The starting design is a 124-residue nanobody modelled against a flavin reductase from Krasilnikovia cinnamomea, possibly just one domain of that protein.

Target sequence: MTASSPDEHVGQRPTWLCRACAQPWPCPDARRELLQEFQGFTSVLTIYLSAQMCEAIQDFALHHDAPPPNLYQRFLGWVRSPESGEEPSA

Starting nanobody: QVQLQQSGGGLVQAGGSLRLSCAASGRTSSTILMGWFRQAPGKEREFVGGISSSGGRTTYADSVRGRFTISRDDAKATVYLQMNSLKPEDTAVYYCATLDRSLIRRGSSSPFIWGQGTQVTVSS

Predicted complex (target, then binder):
Amino acid sequence: MTASSPDEHVGQRPTWLCRACAQPWPCPDARRELLQEFQGFTSVLTIYLSAQMCEAIQDFALHHDAPPPNLYQRFLGWVRSPESGEEPSA
Amino acid sequence: QVQLQQSGGGLVQAGGSLRLSCAASGRTSSTILMGWFRQAPGKEREFVGGISSSGGRTTYADSVRGRFTISRDDAKATVYLQMNSLKPEDTAVYYCATLDRSLIRRGSSSPFIWGQGTQVTVSS
């Protein structure tokens, strides 16, 4: 557990870009944090991310922007496969 | 909001046992799961085990498999970690954590709520 979290990787609404790094949420850092937090509870993580994806779909629809492609892959596709959902740097 | 109060812990000889408790107060009907984590000095926090509110399914880290058991008392809103066959490498501050339903809608990468921590020291 870190002593401080000044650069929290939160998906900002309505864009769902990460507050800390501006990448599409869940960004690589958020994915790592989520896997650590939900270690041992992948089915619960899947439920949590499905709810987030539903919120994102609603936000995109309300703003009449073209929805980003492959939202399922972005929010959920990396959870069931550690290799496809994790981008290890070292 | 849900608040977590931990109890138990202390000093024990290798091979001994301890039981940790984590009592939830506040809006406990929104709790989805409770988990146990530990952090030794100079190391990152690691998962120990957890229990979901649905079905009571438990999961354990490989390092504690067969030695630690998680159980739940719904009437007291309390989760227990029974630690048997303790080893010096189990020495750490143990934290309980919970996922609160109210956090599902925030886009957070850290949605858990954490207890205050309990020191466990296993002497050789």

Numbering is sequential along each chain, with no antibody scheme applied. All structures and binding effects here are computed, and none has been tested experimentally.

The nanobody leans mostly on CDR3, where L99, I104, P111 and F112 cover the target's E37, F38 and Y48, while G107 to S109 make hydrogen bonds. Its CDR1 residue L33 and framework F47 meet the target's F41. Each trial mutates the best design so far, called the template.

## Trial 1: R57S, S109E

Binding after R57S and S109E is predicted to be much weaker, with no reliable pose. The binder's R57 in CDR2 has no steady contact to lose, but its S109 hydrogen-bonds to the target's E33 and H9 backbone. In this arrangement, glutamate might be repelled by E33.

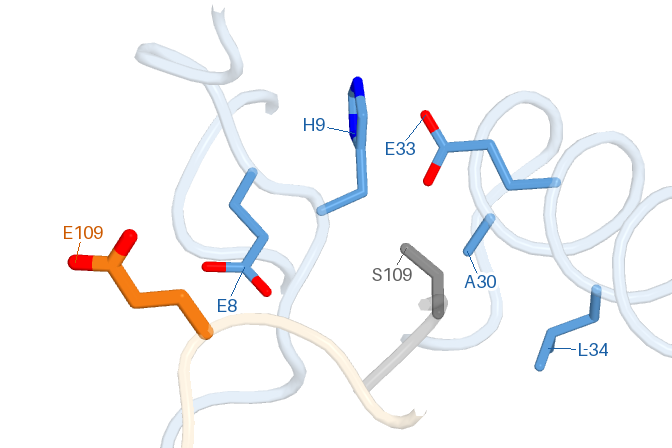
S109E laid onto the earlier pose, old side chain gray and new orange, with target residues including H9, A30 and E33 in blue. In every panel, a dashed line is a polar contact in that particular model; the text follows the consensus of the predictions, so the two can differ.

## Trial 2: S109E, F112L

Our model suggests that S109E with F112L greatly hinders recognition of the target, and the docking is again uncertain. Besides replacing the serine, this removes a CDR3 ring lying against the target's E37 and F38. Either change could contribute.

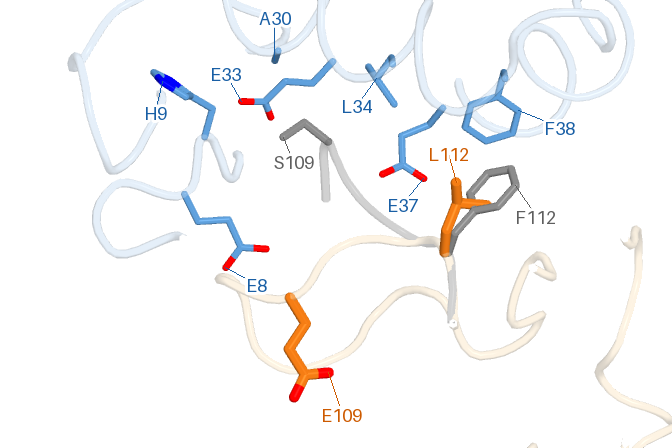
S109E and F112L laid onto the earlier pose, with target H9, E33, E37 and F38.

## Trial 3: S52L, L99F

The S52L and L99F substitutions enhance predicted affinity. In CDR2, leucine reaches the target's F41, where serine had no steady partner. In CDR3, phenylalanine keeps the contact with target F38 and extends to V44 and Y48. The binder's R57 and T59 also settle against F41.

Both mutations plausibly bury more hydrophobic surface, though their shares cannot be separated. This becomes the template.

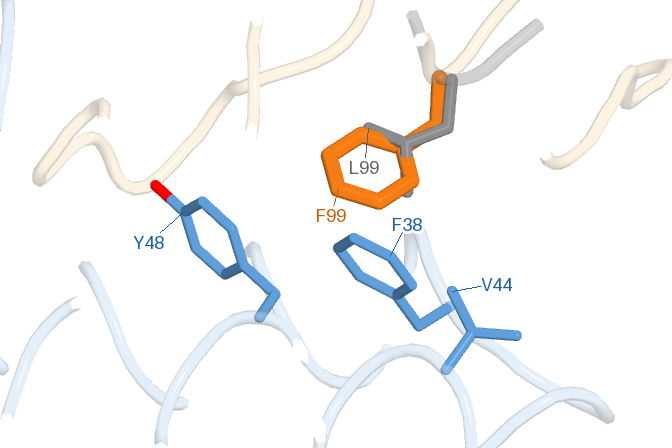
L99F with target F38, V44 and Y48.

## Trial 4: L52D, F99V

Following L52D and F99V, this binder is expected to bind far more weakly, and it finds no convincing pose. Aspartate puts a charge where leucine covers the target's F41, and valine is probably too short to span target F38, V44 and Y48.

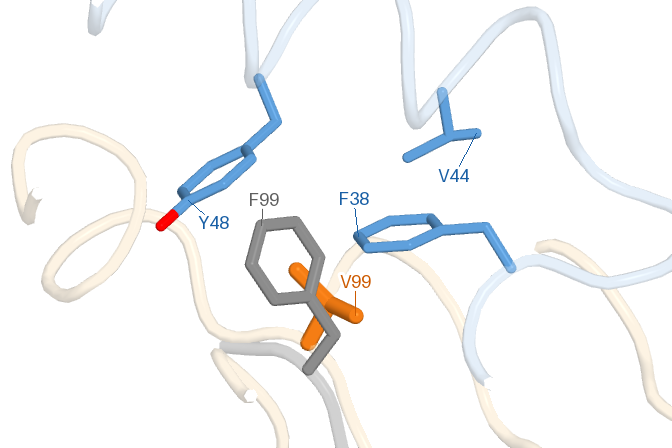
F99V with target F38, V44 and Y48.

## Trial 5: G50M, R106V

Computed binding after G50M and R106V is much weaker, and placement is unreliable. The binder's G50 in CDR2 only grazes the target's F41, yet may lack room for methionine. Its R106 bonds to target Q52 through the backbone, which a branched valine could reshape.

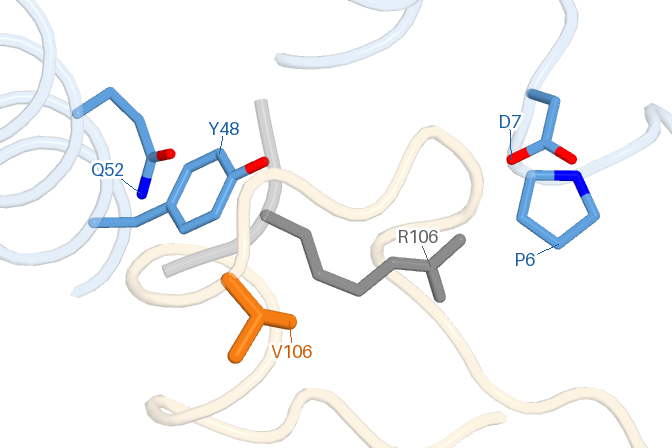
R106V laid onto the earlier pose, with target P6, D7, Y48 and Q52.

## Trial 6: L52F, R57G

Our model suggests that L52F with R57G leaves recognition about the same. The new phenylalanine touches the target's V44 as well as F41, while glycine gives up arginine's contact with F41 and the binder's T59 also disengages. Gains and losses may cancel, and the template stays.

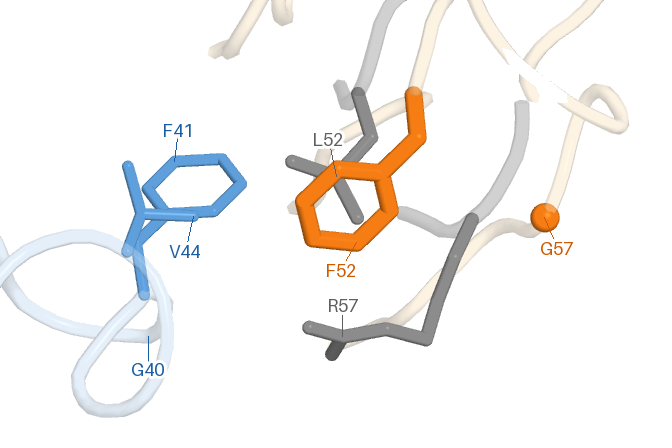
L52F and R57G with target G40, F41 and V44.

## Trial 7: L52Y, S109Q

The L52Y and S109Q substitutions sharply reduce predicted affinity, leaving no trustworthy pose. Tyrosine brings a hydroxyl toward the hydrophobic patch at target F41, and glutamine may not fit serine's place beside target A30 and E33. Which matters more is unresolved.

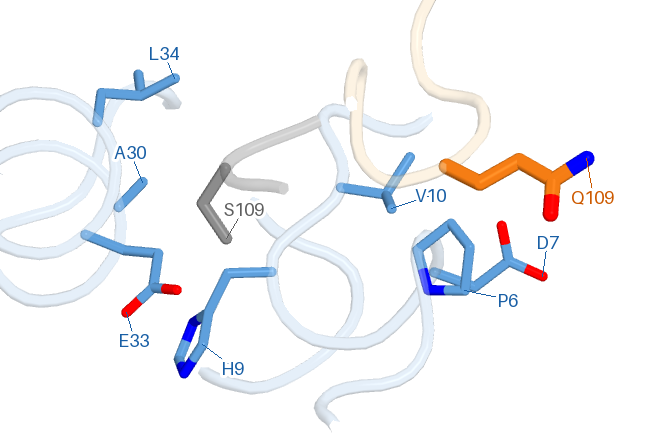
S109Q laid onto the earlier pose, with target H9, A30, E33 and nearby residues.

## Trial 8: L33M, S108M

Following L33M and S108M, the binder is predicted to bind far more weakly. Methionine in CDR1 still touches the target's F41. At binder position 108, a backbone hydrogen bond to target Y48 gives way to packing against R13, suggesting a shift in the loop that may be costly.

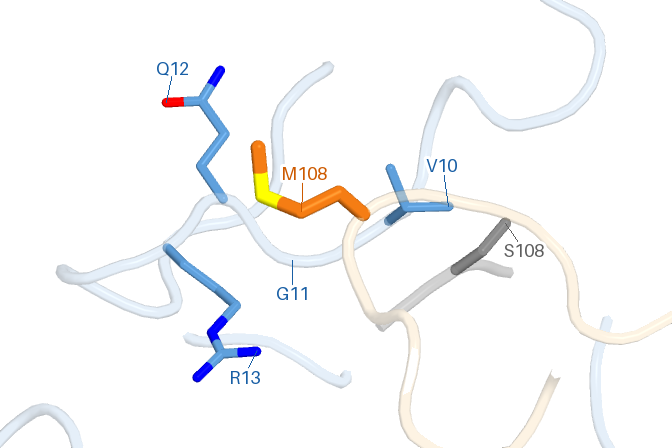
S108M with the old binder laid onto the new pose, showing target V10, G11, Q12 and R13.

## Trial 9: S54V, R57S, F112L

Binding after S54V, R57S and F112L is modelled as much weaker. The binder's position 54 in CDR2 has no steady contact either way, and serine at 57 loses the target's F41. L112 still meets target E37 and F38, even adding a backbone bond to E37. Smaller side chains may cover the aromatics less well, but the contacts hardly explain so large a drop.

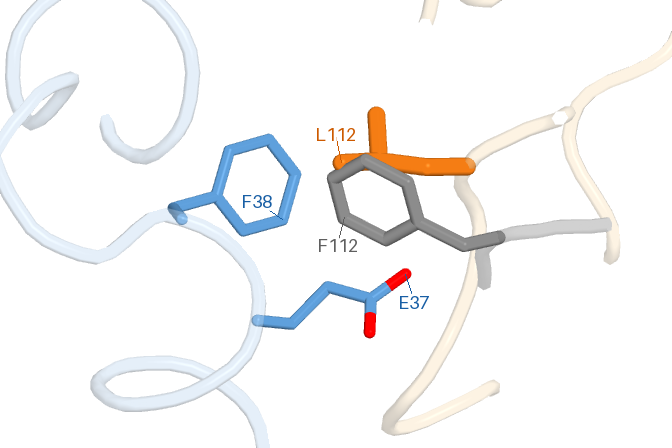
F112L with target E37 and F38.

## Trial 10: L33P, F99M, S108R

Our model suggests that L33P, F99M and S108R together severely hinder recognition, with no dependable pose. Proline constrains CDR1 beside the target's F41, methionine removes the ring spanning target F38, V44 and Y48, and arginine adds bulk and charge to CDR3. Any of these could be responsible.

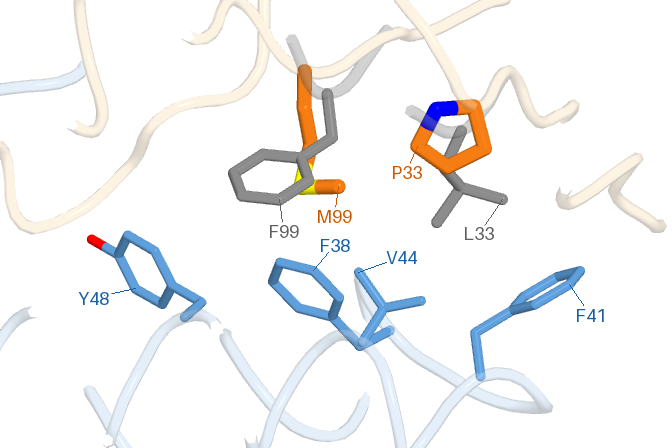
F99M and L33P laid onto the earlier pose, with target F38, F41, V44 and Y48.

## Trial 11: I104R, S108G, F112Y

The I104R, S108G and F112Y substitutions greatly reduce computed affinity, and the pose is uncertain. The binder's I104 and S108 make backbone bonds to target Q52 and Y48. Arginine brings charge to that largely hydrophobic helix face, glycine may loosen the loop, and tyrosine adds a hydroxyl near target E37 and F38.

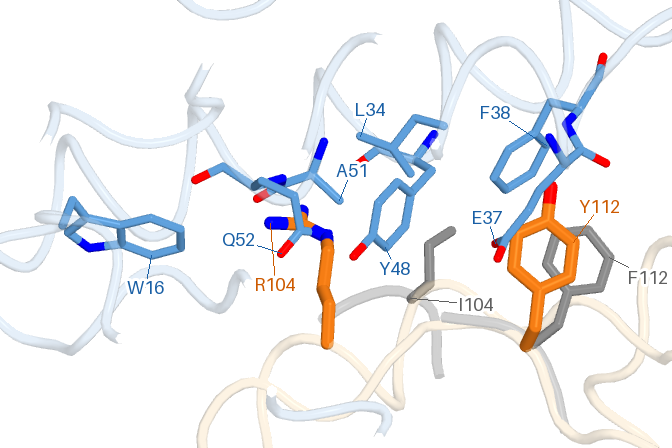
I104R and F112Y laid onto the earlier pose, with target E37, F38, Y48, A51 and Q52.

## Trial 12: I104N, F112Y

Following I104N and F112Y, the binder is expected to bind much more weakly, again without a credible pose. Both make a nonpolar CDR3 side chain more polar, near target Y48 and F38 respectively. Burying those groups without partners could be the cost.

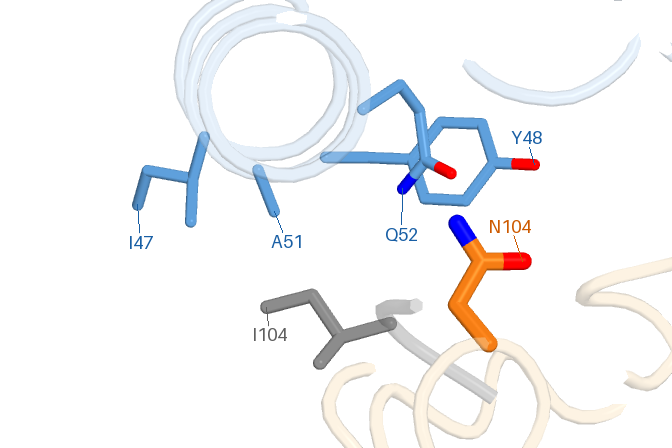
I104N laid onto the earlier pose, with target I47, Y48, A51 and Q52.

## Trial 13: L103R, I104L, S109E

Binding after L103R, I104L and S109E is predicted to be much stronger. Leucine at 104 keeps the backbone bond to target Q52 and now packs against I47, Y48 and A51, perhaps because branching farther from the backbone suits this helix. R103 only brushes target Y48 and Q52.

E109 leaves the target's H9, A30 and E33 and sits lightly by V10 and Y48. Meanwhile, new backbone hydrogen bonds link the binder's R105 to target R13, and its S108 to G11 and R19. The loop appears to reseat, which could explain why glutamate is accommodated here, unlike in trials 1 and 2. All three mutations carry forward as the template, with the credit shared.

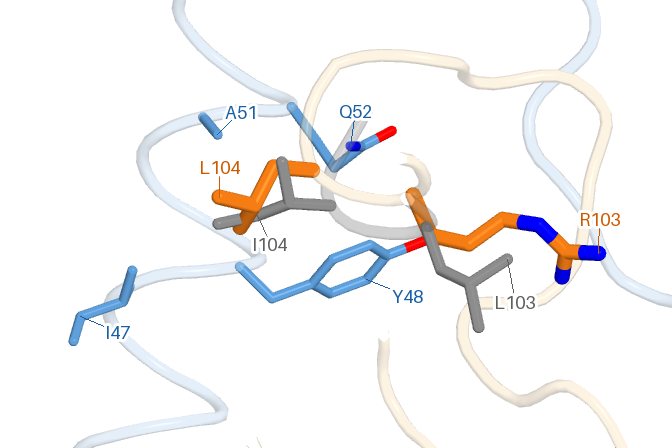
I104L and L103R with target I47, Y48, A51 and Q52.

## Trial 14: L33F, E109L, S110Y

Our model suggests that L33F, E109L and S110Y strongly hinder recognition, and no pose is well supported. The binder's L33 now nestles against target F38 and F41, where a ring may be too large. Tyrosine replaces a serine bonded to target E8, while leucine removes a charge that makes little direct contact.

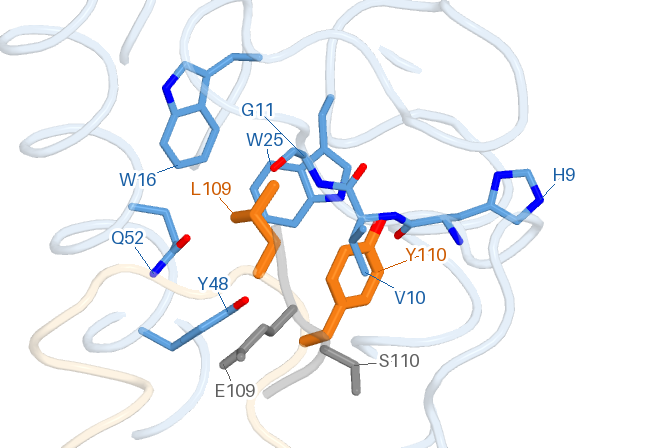
E109L and S110Y laid onto the earlier pose, with target H9, V10, W25 and Y48.

## Trial 15: R103F, R106K, P111Y

The R103F, R106K and P111Y substitutions markedly reduce predicted affinity, with docking left in doubt. The binder's P111 sits among target L34, F38 and Y48, so crowding by tyrosine is a reasonable suspect. R103 makes only glancing contact, and lysine could in principle keep R106's backbone bond to target R13.

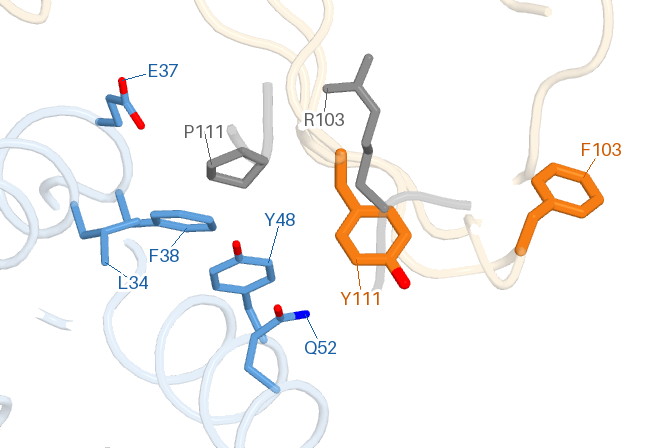
P111Y and R103F laid onto the earlier pose, with target L34, F38, Y48 and Q52.

## Trial 16: F99S, L104V, E109R

Following F99S, L104V and E109R, the binder is modelled as binding far more weakly, without a settled pose. Serine and valine shrink the side chains flanking the target's Y48, probably leaving hydrophobic surface uncovered. The charge reversal at binder position 109 may add to the loss.

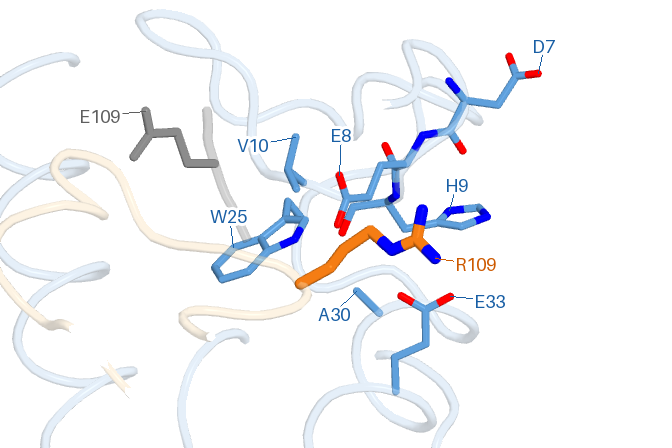
E109R laid onto the earlier pose, with target E8, H9, V10 and E33.

## Trial 17: L104I, P111V, F112L

Predicted binding after L104I, P111V and F112L is weaker. The binder's V111 and L112 keep their predecessors' partners. Isoleucine retains the backbone bond to target Q52 but loses the packing on I47, Y48 and A51. That fits a preference for leucine, although the other mutations may contribute.

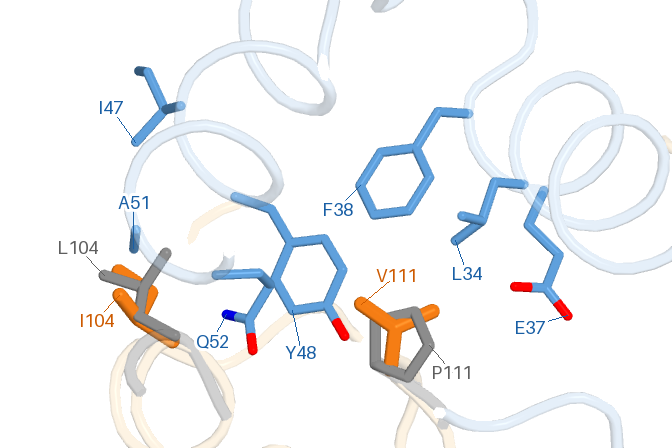
P111V and L104I with target L34, F38, I47, Y48, A51 and Q52.

## Trial 18: F99L, R103L, E109S

Our model suggests that F99L, R103L and E109S, all reversions, greatly hinder recognition. L99 keeps target F38 but loses V44 and Y48, and L103 barely reaches Y48. S109 returns to target H9, A30 and E33, while the binder's L104 loses A51 and its R105 loses R13. The loop seems to slip back, and keeping L104 is not enough to preserve the predicted gain.

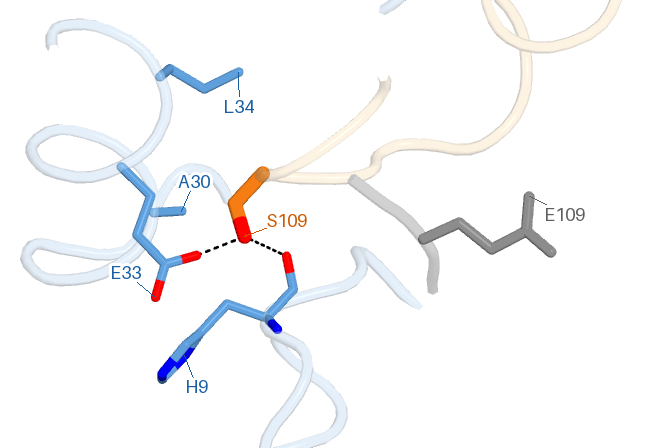
E109S with the old binder laid onto the new pose, showing target H9, A30, E33 and L34.

## The final design and the target's preferences

The best design is that of trial 13, carrying S52L, L99F, L103R, I104L and S109E. Its predicted binding is far better than the start's, with moderate confidence in the interface.

Final nanobody: QVQLQQSGGGLVQAGGSLRLSCAASGRTSSTILMGWFRQAPGKEREFVGGILSSGGRTTYADSVRGRFTISRDDAKATVYLQMNSLKPEDTAVYYCATFDRSRLRRGSESPFIWGQGTQVTVSS

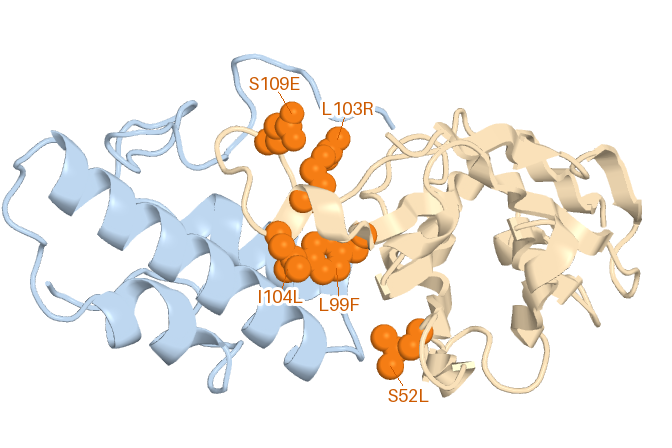
The final complex, target pale blue and binder pale orange, with side chains that differ from the start as orange spheres.

The predictions favor close hydrophobic coverage of the target's F38, F41, V44 and Y48. On the binder, that means phenylalanine at 99, leucine at 104 reaching target I47 and A51, and leucine or perhaps phenylalanine at 52 over F41. L33, P111 and F112 complete this surface, and every variant replacing one of them fares worse.

Around that core, the predictions favor a CDR3 whose residues 105 to 108 hydrogen-bond with the target's G11, R13, R19 and Q52, alongside a small polar S110 facing E8. Binder arginines R45 and R105 form salt bridges with target E37 and E55. Glutamate at 109 is favored only in the design that also has R103 and L104.

The changes to avoid appear to be smaller side chains at binder position 99, polar ones at 52 or 104, and extra bulk at 50, 108, 110 or 111. Because every trial combines mutations, these preferences remain inferences.